Q: How does an antibody grip a helical surface where aromatic and aliphatic side chains lie among charged ones? It has to cover the oily parts without burying a charge that lacks a partner. The target here is a phycobilisome protein from Bacillaceae, possibly one domain of it.

Target sequence: MIDIGKKYEEVISRSVKEIFVKYPELDEKFGERGRQKCYEDNVYHFQYLETSAGLGSAKVFTDYALWLNSVLVSRGMSTDHLIDNFRSIITALEAHPEVENGDKFTDHLHQAIYALEESDGTEEVDRPSL

Starting antibody Fv: VH: QVQLVESGAEVKKPGSSVKVSCKASGGTLGISIISWVRQAPGQGPEWMGGIIPPYDLAKYAPKFQGRVTITADDFAGTVYMELSSLRSEDTAMYYCAKGTFFPPLKGLSVWGKGTTVTVSS VL: QSVLTQPPSVSAAPGQKVTISCSGSSSDIGGNSVSWYQQLPGTAPKLLIYDDSKRPSGIPDRFSGSKSGTSATLGITGLQTGDEADYYCGTVDKILYIDTVFGGGTKLTVL

In silico complex, binder last:
Amino acid sequence: MIDIGKKYEEVISRSVKEIFVKYPELDEKFGERGRQKCYEDNVYHFQYLETSAGLGSAKVFTDYALWLNSVLVSRGMSTDHLIDNFRSIITALEAHPEVENGDKFTDHLHQAIYALEESDGTEEVDRPSL
Amino acid sequence: QVQLVESGAEVKKPGSSVKVSCKASGGTLGISIISWVRQAPGQGPEWMGGIIPPYDLAKYAPKFQGRVTITADDFAGTVYMELSSLRSEDTAMYYCAKGTFFPPLKGLSVWGKGTTVTVSS
Amino acid sequence: QSVLTQPPSVSAAPGQKVTISCSGSSSDIGGNSVSWYQQLPGTAPKLLIYDDSKRPSGIPDRFSGSKSGTSATLGITGLQTGDEADYYCGTVDKILYIDTVFGGGTKLTVL
């Protein structure tokens, strides 16, 4: 199987670095474990970007993004953190034109950001279950 | 294709606890949703709770809230279920089962073979 | 507390059609994704239908699912003796795909 983390290592590392520059309080709150989790999340982002590009539809990635936002908000993260992660990937892809399908990835990332902004990312996650 | 293997059968006394493991192997589909489901003799399946291992996000059925704890060791690819204050009614087959985000099956598509927990004095 | 109600048993002859119902509240059935499971004797349950009406790969089209308001239905046509099993409906939430409820089950006998 393709090791997504190795294949996109430079783009992922750049994106994670930019996230912690913008949100240094995440480093203080979560430390090295938080950095490792952020890296793992970016590996997942690229797994679904590859799948979405291979299928020729942004829907796979945008559905993933909306679902993941619900998970992260349940864990106390804001939707802005996820949106900024995707923006960081877009910026990193611009610096790495050698990445195959980088234009498709960028298009799908923009569609996911749009979907997240439409879903009102400040909503509280604590809902009563039935 | 992912496979799930529960730890071996256990015999326990009332009032004690049991911890059952579920190890995933044979492939990866990114993010997994792992549920624990039990089935007492002659009864239907009963969902106890589930977890999204990379995010340590666990949910529990109301009947088991306070007695069950589901945790994950994401590096080991293993999920644990601990049931405390055991009673004879907890004698059952215990399954781990996997839901898949992609393709979004919205159901439990992969099941372990199950493991028996017997509670007797 | 959520409750999904199924008939305890149904029966029909080989080649016939049966339906198995699953009843609940509108929030239990209408608000969630409905799944169906087949359990052959001595085995773990097997997913037959997900997301109300979709079939996983390898499930023949003589198995069908539908949902309306407070009820869901599993349809089985062209019955075979190998279809003799317990059948369970289940629901899963549409947000996180984690909160699950099962019905009490229906024993199908093929006579």

A: Numbering runs sequentially along each chain, not by an antibody scheme. However believable they seem, all the structures and binding effects here are computed rather than measured.

Q: The first step combines heavy-chain T28S and F101Y with light-chain D52N. What happens?

A: Predicted affinity is about level, so the starting design stays the parent, meaning the best design so far. In CDR-H3, F101 rests against target Y48, D63, Y64 and W67. With tyrosine there, the ring only grazes Y48 in a shifted pose, and heavy-chain F102 leaves target T51. The other swapped positions have no lasting contact before or after.

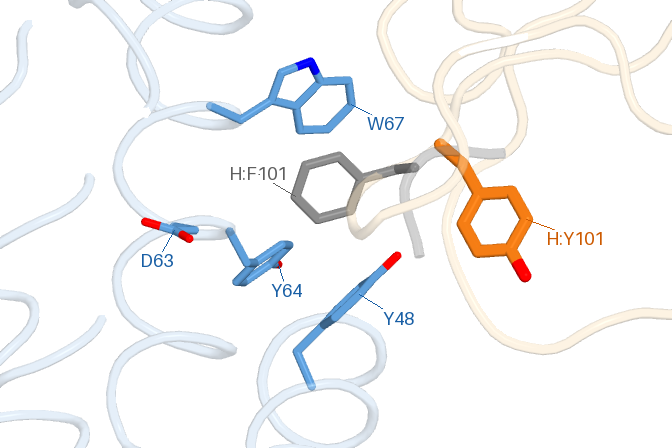
Heavy-chain F101Y is shown with target Y48, D63, Y64 and W67, with the old side chain gray, the new one orange and target residues blue. In every panel, a dashed line is a polar contact in that particular model; some don't hold up in repeat predictions, and the text doesn't count them.

Q: What about heavy-chain L57Y and F102L?

A: Predicted affinity falls sharply, and the pair is dropped. L57 in CDR-H2 lies against target V71, S74 and R75, whereas the tyrosine meets target L55 in a different pose. Heavy-chain 102 keeps target Y48 but trades T51 and V60 for Y64 and W67. Neither swap can be blamed alone.

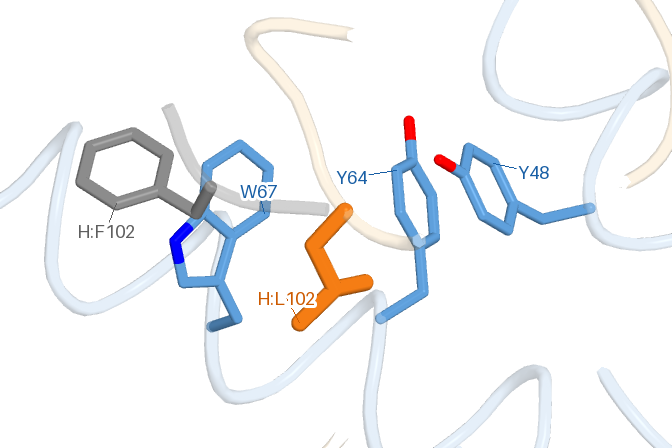
Heavy-chain F102L appears with target Y48, Y64 and W67, the old binder overlaid on the new pose.

Q: And heavy-chain F101Y and S109H with light-chain D52N?

A: This is a better predicted binder and becomes the parent. Heavy-chain Y101 keeps the phenylalanine's contact with target Y48, Y64 and W67, adding a backbone hydrogen bond with Y48 and a hydrogen bond to the D63 backbone. Tyrosine plausibly suits an aromatic patch with a polar edge.

Elsewhere, heavy-chain I31 gains a backbone hydrogen bond with target Y48, while heavy-chain Y55 loses target D41 and heavy-chain F102 loses target V60. The other swapped positions stay off the target, so contacts don't explain why F101Y settles differently than in the first step.

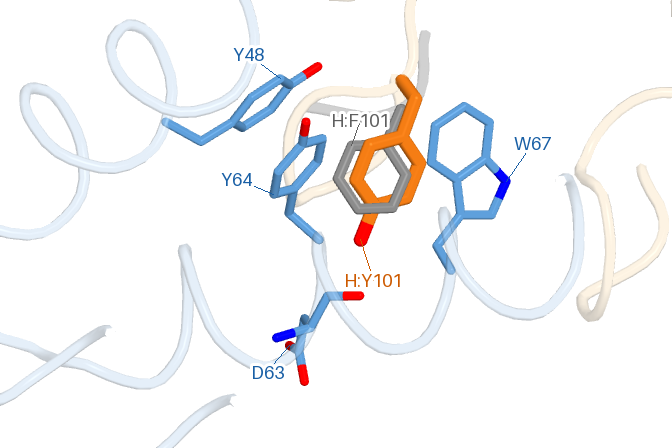
Heavy-chain F101Y is drawn among target Y48, D63, Y64 and W67.

Q: How do heavy-chain D56Q and F102W fare with light-chain Y97D?

A: They are predicted to destabilize the complex greatly and are left behind. In the parent, heavy-chain D56 brushes target R75, heavy-chain F102 meets target T51, and light-chain Y97 in CDR-L3 leans on target W67. The variant has no reliable placement, so crowding by tryptophan or a misplaced charge is only a guess.

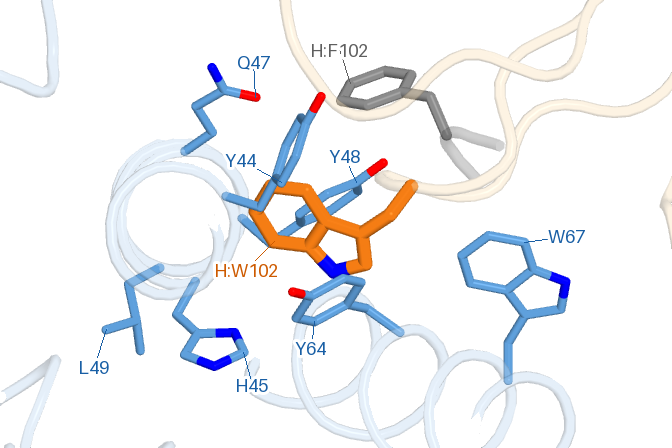
Heavy-chain F102W is overlaid on the parent's pose with target Y44, H45, Q47, Y48, L49, Y64 and W67.

Q: What do heavy-chain L29S and P104G do?

A: Predicted affinity rises, and both carry forward. Position 29 in CDR-H1 skims target Q47 as either residue, and 104 in CDR-H3 has no persistent contact either way. The contacts leave the gain unexplained, though glycine may let its loop relax.

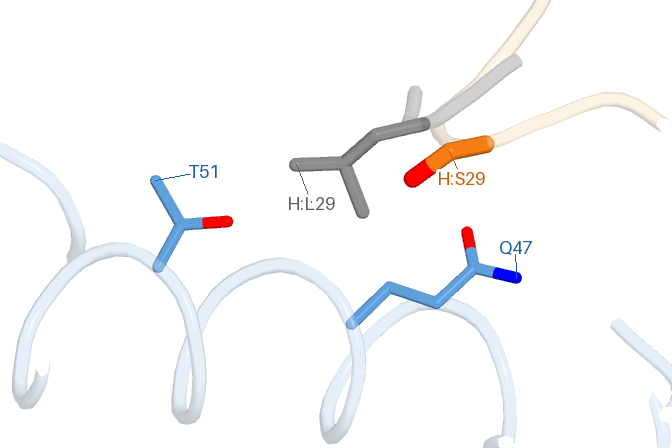
Heavy-chain L29S is shown beside target Q47 and T51.

Q: What comes of heavy-chain I31M and Y55D?

A: They are expected to hurt badly, so the parent stands. I31 in CDR-H1 nestles among target Y44, Y48, Y64 and W67, and Y55 in CDR-H2 covers target L68, V71 and L72. No trustworthy pose emerges for the variant. Aspartate seems ill suited to that oily patch, but methionine may contribute too.

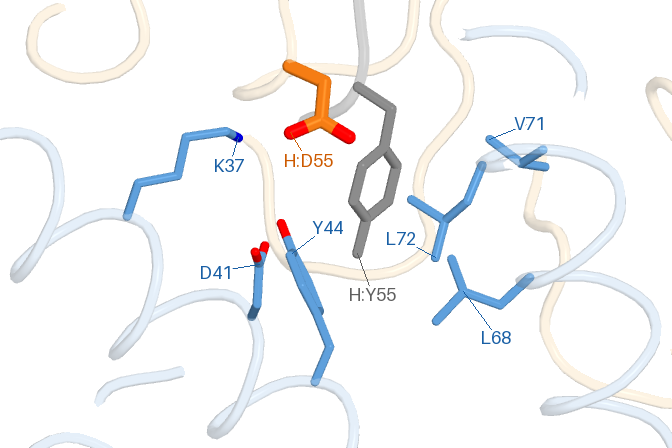
Heavy-chain Y55D is placed on the parent's pose with target K37, D41, Y44, L68, V71 and L72.

Q: And heavy-chain I31A, I52T and L57R?

A: That is a far poorer predicted binder and is set aside. Heavy-chain I31 normally meets the target's aromatic cluster, heavy-chain I52 its W67 and V71, and heavy-chain L57 its V71, S74 and R75. The new contacts are uncertain. Smaller or more polar side chains probably weaken the packing, and arginine might repel target R75.

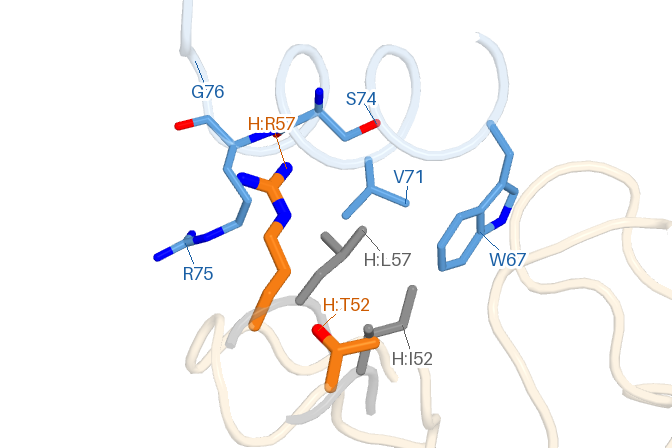
Heavy-chain L57R and I52T are overlaid on the parent's pose with target W67, V71, S74, R75 and G76.

Q: How about heavy-chain P54V with light-chain I95V?

A: The pair is predicted to diminish binding and isn't kept. Valine at heavy-chain 54 retains proline's backbone hydrogen bond with target K37 and its contact with Y44. Light-chain 95 still grazes target W67 and S70, and heavy-chain Y55 gains contact with target D41. Nothing there accounts for the decline, although proline's stiffness may help shape CDR-H2.

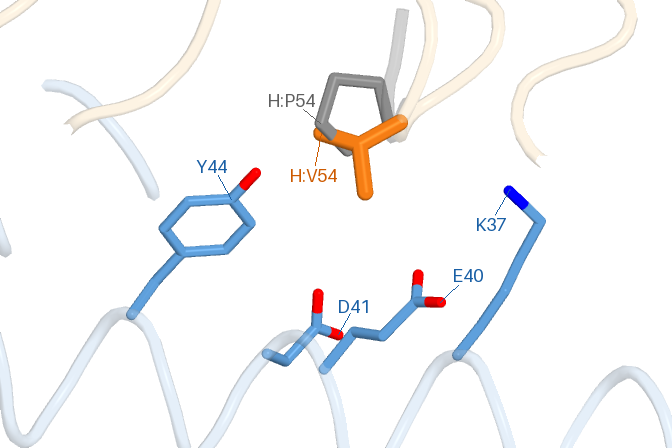
Heavy-chain P54V appears with target K37, E40, D41 and Y44.

Q: What follows from heavy-chain I31Y and Y55M plus light-chain Y97D?

A: Predicted affinity falls steeply, leaving the parent unchanged. The old residues at heavy-chain 31 and light-chain 97 both touch target W67, while heavy-chain Y55 covers target L68, V71 and L72. Without a dependable new pose, I can only suggest that a ring at heavy-chain 31 is too bulky, or that the lost tyrosines matter.

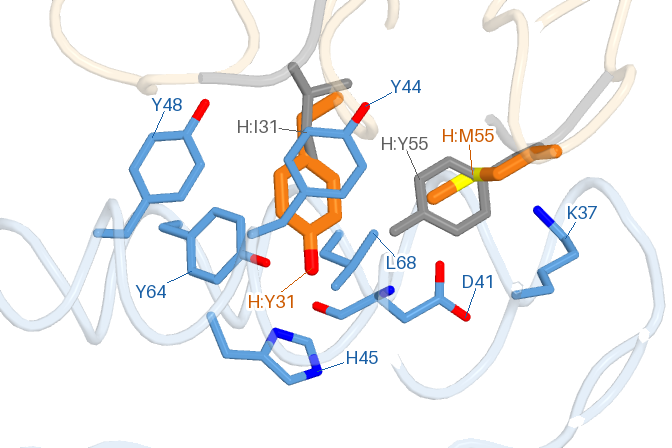
Heavy-chain I31Y and Y55M are set on the parent's pose with target K37, D41, Y44, H45, Y48, Y64 and L68.

Q: What about heavy-chain T28S and F102L with light-chain S53N?

A: Together they are predicted to boost binding, giving a new parent. Where heavy-chain F102 meets target T51, leucine reaches Y48 as well, perhaps fitting better than a flat ring. Heavy-chain 28 gives up faint contact with target M1 and Q47, and light-chain 53 remains off the target.

Target W67 gains heavy-chain I33 and largely loses light-chain Y97, while heavy-chain Y101 stops packing against target Y48. F102L also appears in the second step, so its companions or its parent evidently matter.

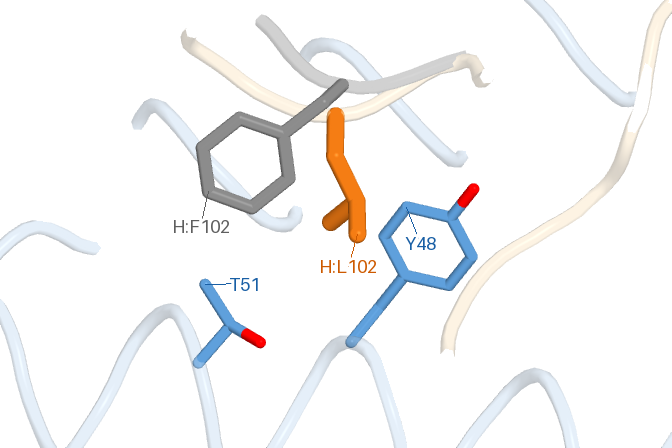
Heavy-chain F102L is drawn with target Y48 and T51.

Q: And heavy-chain G30Y and I31L with light-chain Y97F?

A: They are expected to hurt severely and are discarded. Heavy-chain G30 and I31 make backbone hydrogen bonds with target Q47 and Y48 respectively, while light-chain Y97 only brushes target W67. The variant can't be placed with confidence. This stretch of CDR-H1 may need glycine's small size and isoleucine's shape.

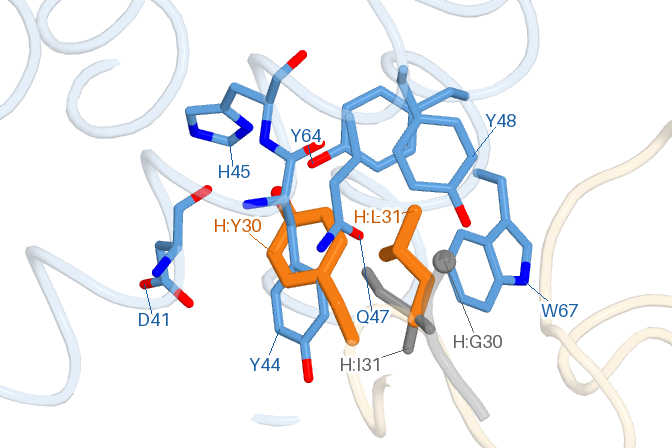
Heavy-chain G30Y and I31L are overlaid on the parent's pose with target D41, Y44, H45, Q47, Y48, Y64 and W67.

Q: How does heavy-chain L57Y with Y101N turn out?

A: It is a much poorer predicted binder, so the parent holds. Tyrosine at heavy-chain 57 keeps leucine's partners. Heavy-chain N101 hydrogen-bonds to target Y48 and touches Y48 and W67, but lacks the old contact with Y64 and the bond to the D63 backbone. Light-chain Y97 returns to target W67. The missing ring is a likely cost, though L57Y isn't cleared.

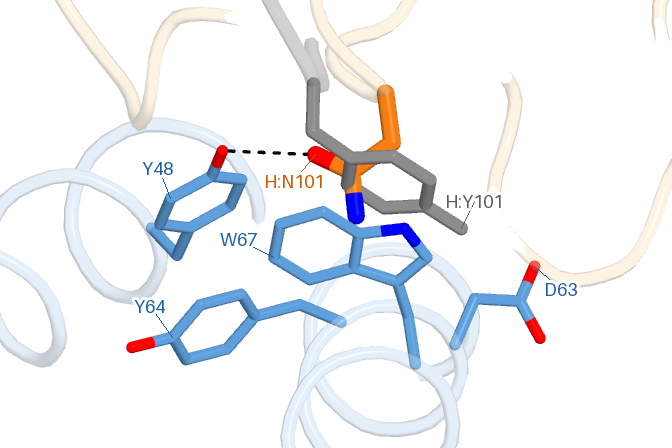
Heavy-chain Y101N is shown with target Y48, D63, Y64 and W67.

Q: What of heavy-chain Y55P and Y101I with light-chain Y97P?

A: These are predicted to destabilize the complex strongly, and none is retained. In this parent, heavy-chain Y55 again hydrogen-bonds to target D41, heavy-chain Y101 lies against target Y64 and W67, and light-chain Y97 skims that same W67. No credible pose results. Losing the rings and hydroxyls probably costs contacts, and prolines may distort the loops.

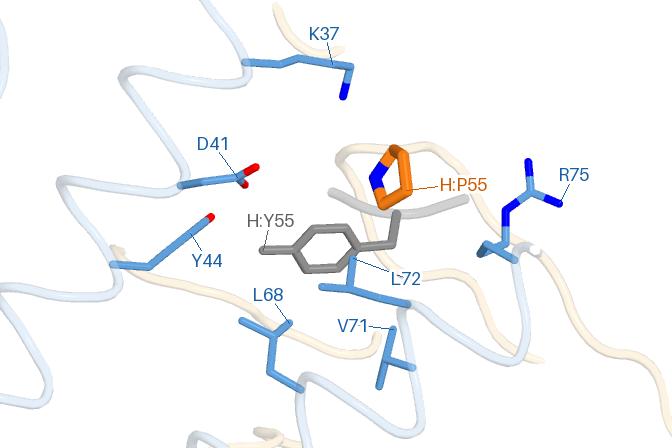
Heavy-chain Y55P is placed on the parent's pose with target K37, D41, Y44, L68, V71, L72 and R75.

Q: And heavy-chain S29T and D56E with light-chain L96A?

A: Predicted affinity falls a long way, and the parent remains. L96 in CDR-L3 has a backbone hydrogen bond with target W67 and rests on S70 and V71. Alanine instead meets L130 at the target's tail in a shifted pose, and heavy-chain I33 loses target W67. The heavy-chain swaps keep their faint contacts with target Q47 and R75, which suggests, without proving, that the shortened leucine is responsible.

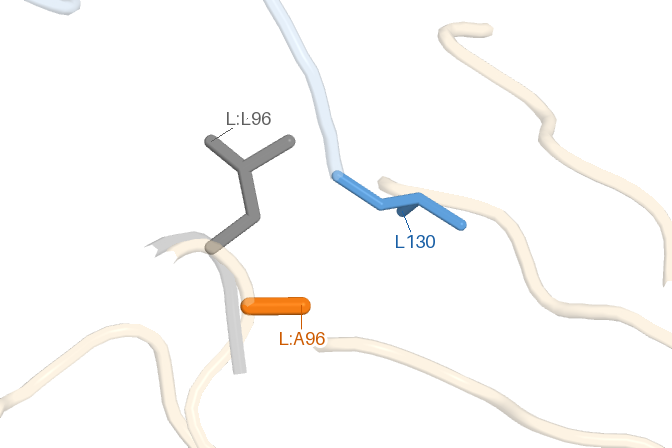
Light-chain L96A appears with target L130, the old binder overlaid on the new pose.

Q: What happens with heavy-chain Y55F and L102I?

A: They are predicted to diminish binding greatly and aren't adopted. Heavy-chain F55 still covers target L68, V71 and L72 but has no hydroxyl to bond with D41. Heavy-chain I102 loses target T51 and scarcely reaches Y48, while heavy-chain I33 and I52 leave target W67. Either the hydroxyl or leucine's branching could matter, although an earlier parent advances without that D41 bond.

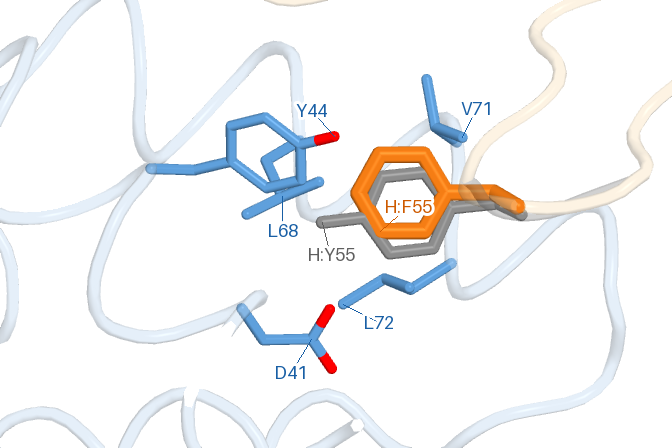
Heavy-chain Y55F is drawn with target D41, Y44, L68, V71 and L72.

Q: How about heavy-chain P54A and Y55T?

A: They are expected to hurt a great deal, so the parent stays. The original pair spans target K37, D41, Y44, L68, V71, L72 and R75, and the variant's position is unresolved. A looser loop with shorter side chains presumably can't cover that surface.

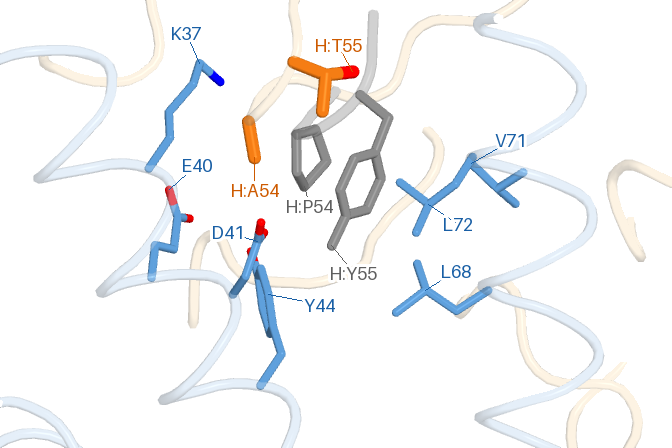
Heavy-chain Y55T and P54A are set on the parent's pose with target K37, E40, D41, Y44, L68, V71 and L72.

Q: Which design comes out best overall?

A: The one carrying heavy-chain T28S, L29S, F101Y, F102L, P104G and S109H with light-chain D52N and S53N. It is a far better predicted binder than the start, with a confidently modelled interface.

Its sequence: VH: QVQLVESGAEVKKPGSSVKVSCKASGGSSGISIISWVRQAPGQGPEWMGGIIPPYDLAKYAPKFQGRVTITADDFAGTVYMELSSLRSEDTAMYYCAKGTYLPGLKGLHVWGKGTTVTVSS VL: QSVLTQPPSVSAAPGQKVTISCSGSSSDIGGNSVSWYQQLPGTAPKLLIYDNNKRPSGIPDRFSGSKSGTSATLGITGLQTGDEADYYCGTVDKILYIDTVFGGGTKLTVL

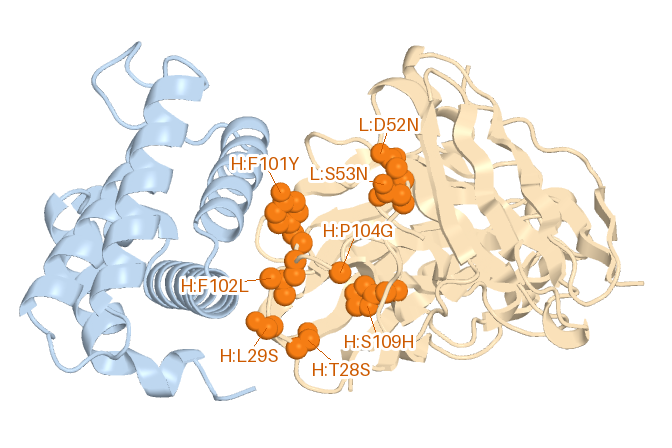
The whole final complex is shown with the target pale blue, the binder pale orange and side chains that differ from the start as orange spheres.

Q: So what does this target want from a binder?

A: The predictions favor hydrophobic cover with hydrogen bonds at its edges. Around target Y44, Y48, Y64 and W67, that means heavy-chain isoleucines at 31, 33 and 52, a tyrosine at 101 that also bonds to the target's D63 backbone, and a leucine at 102 that reaches target T51. Along target L68 to R75, they favor heavy-chain Y55, whose hydroxyl can reach target D41, and leucines at heavy-chain 57 and light-chain 96. Heavy-chain G30 and P54 supply backbone hydrogen bonds and may set the loop shapes.

Because the swaps come in groups, each preference is an inference. Still, the predictions argue against putting charges on the oily patches, shortening the aliphatic side chains that cover them, adding rings at heavy-chain 30, 31 or 57, or giving up the tyrosines at heavy-chain 55 and 101.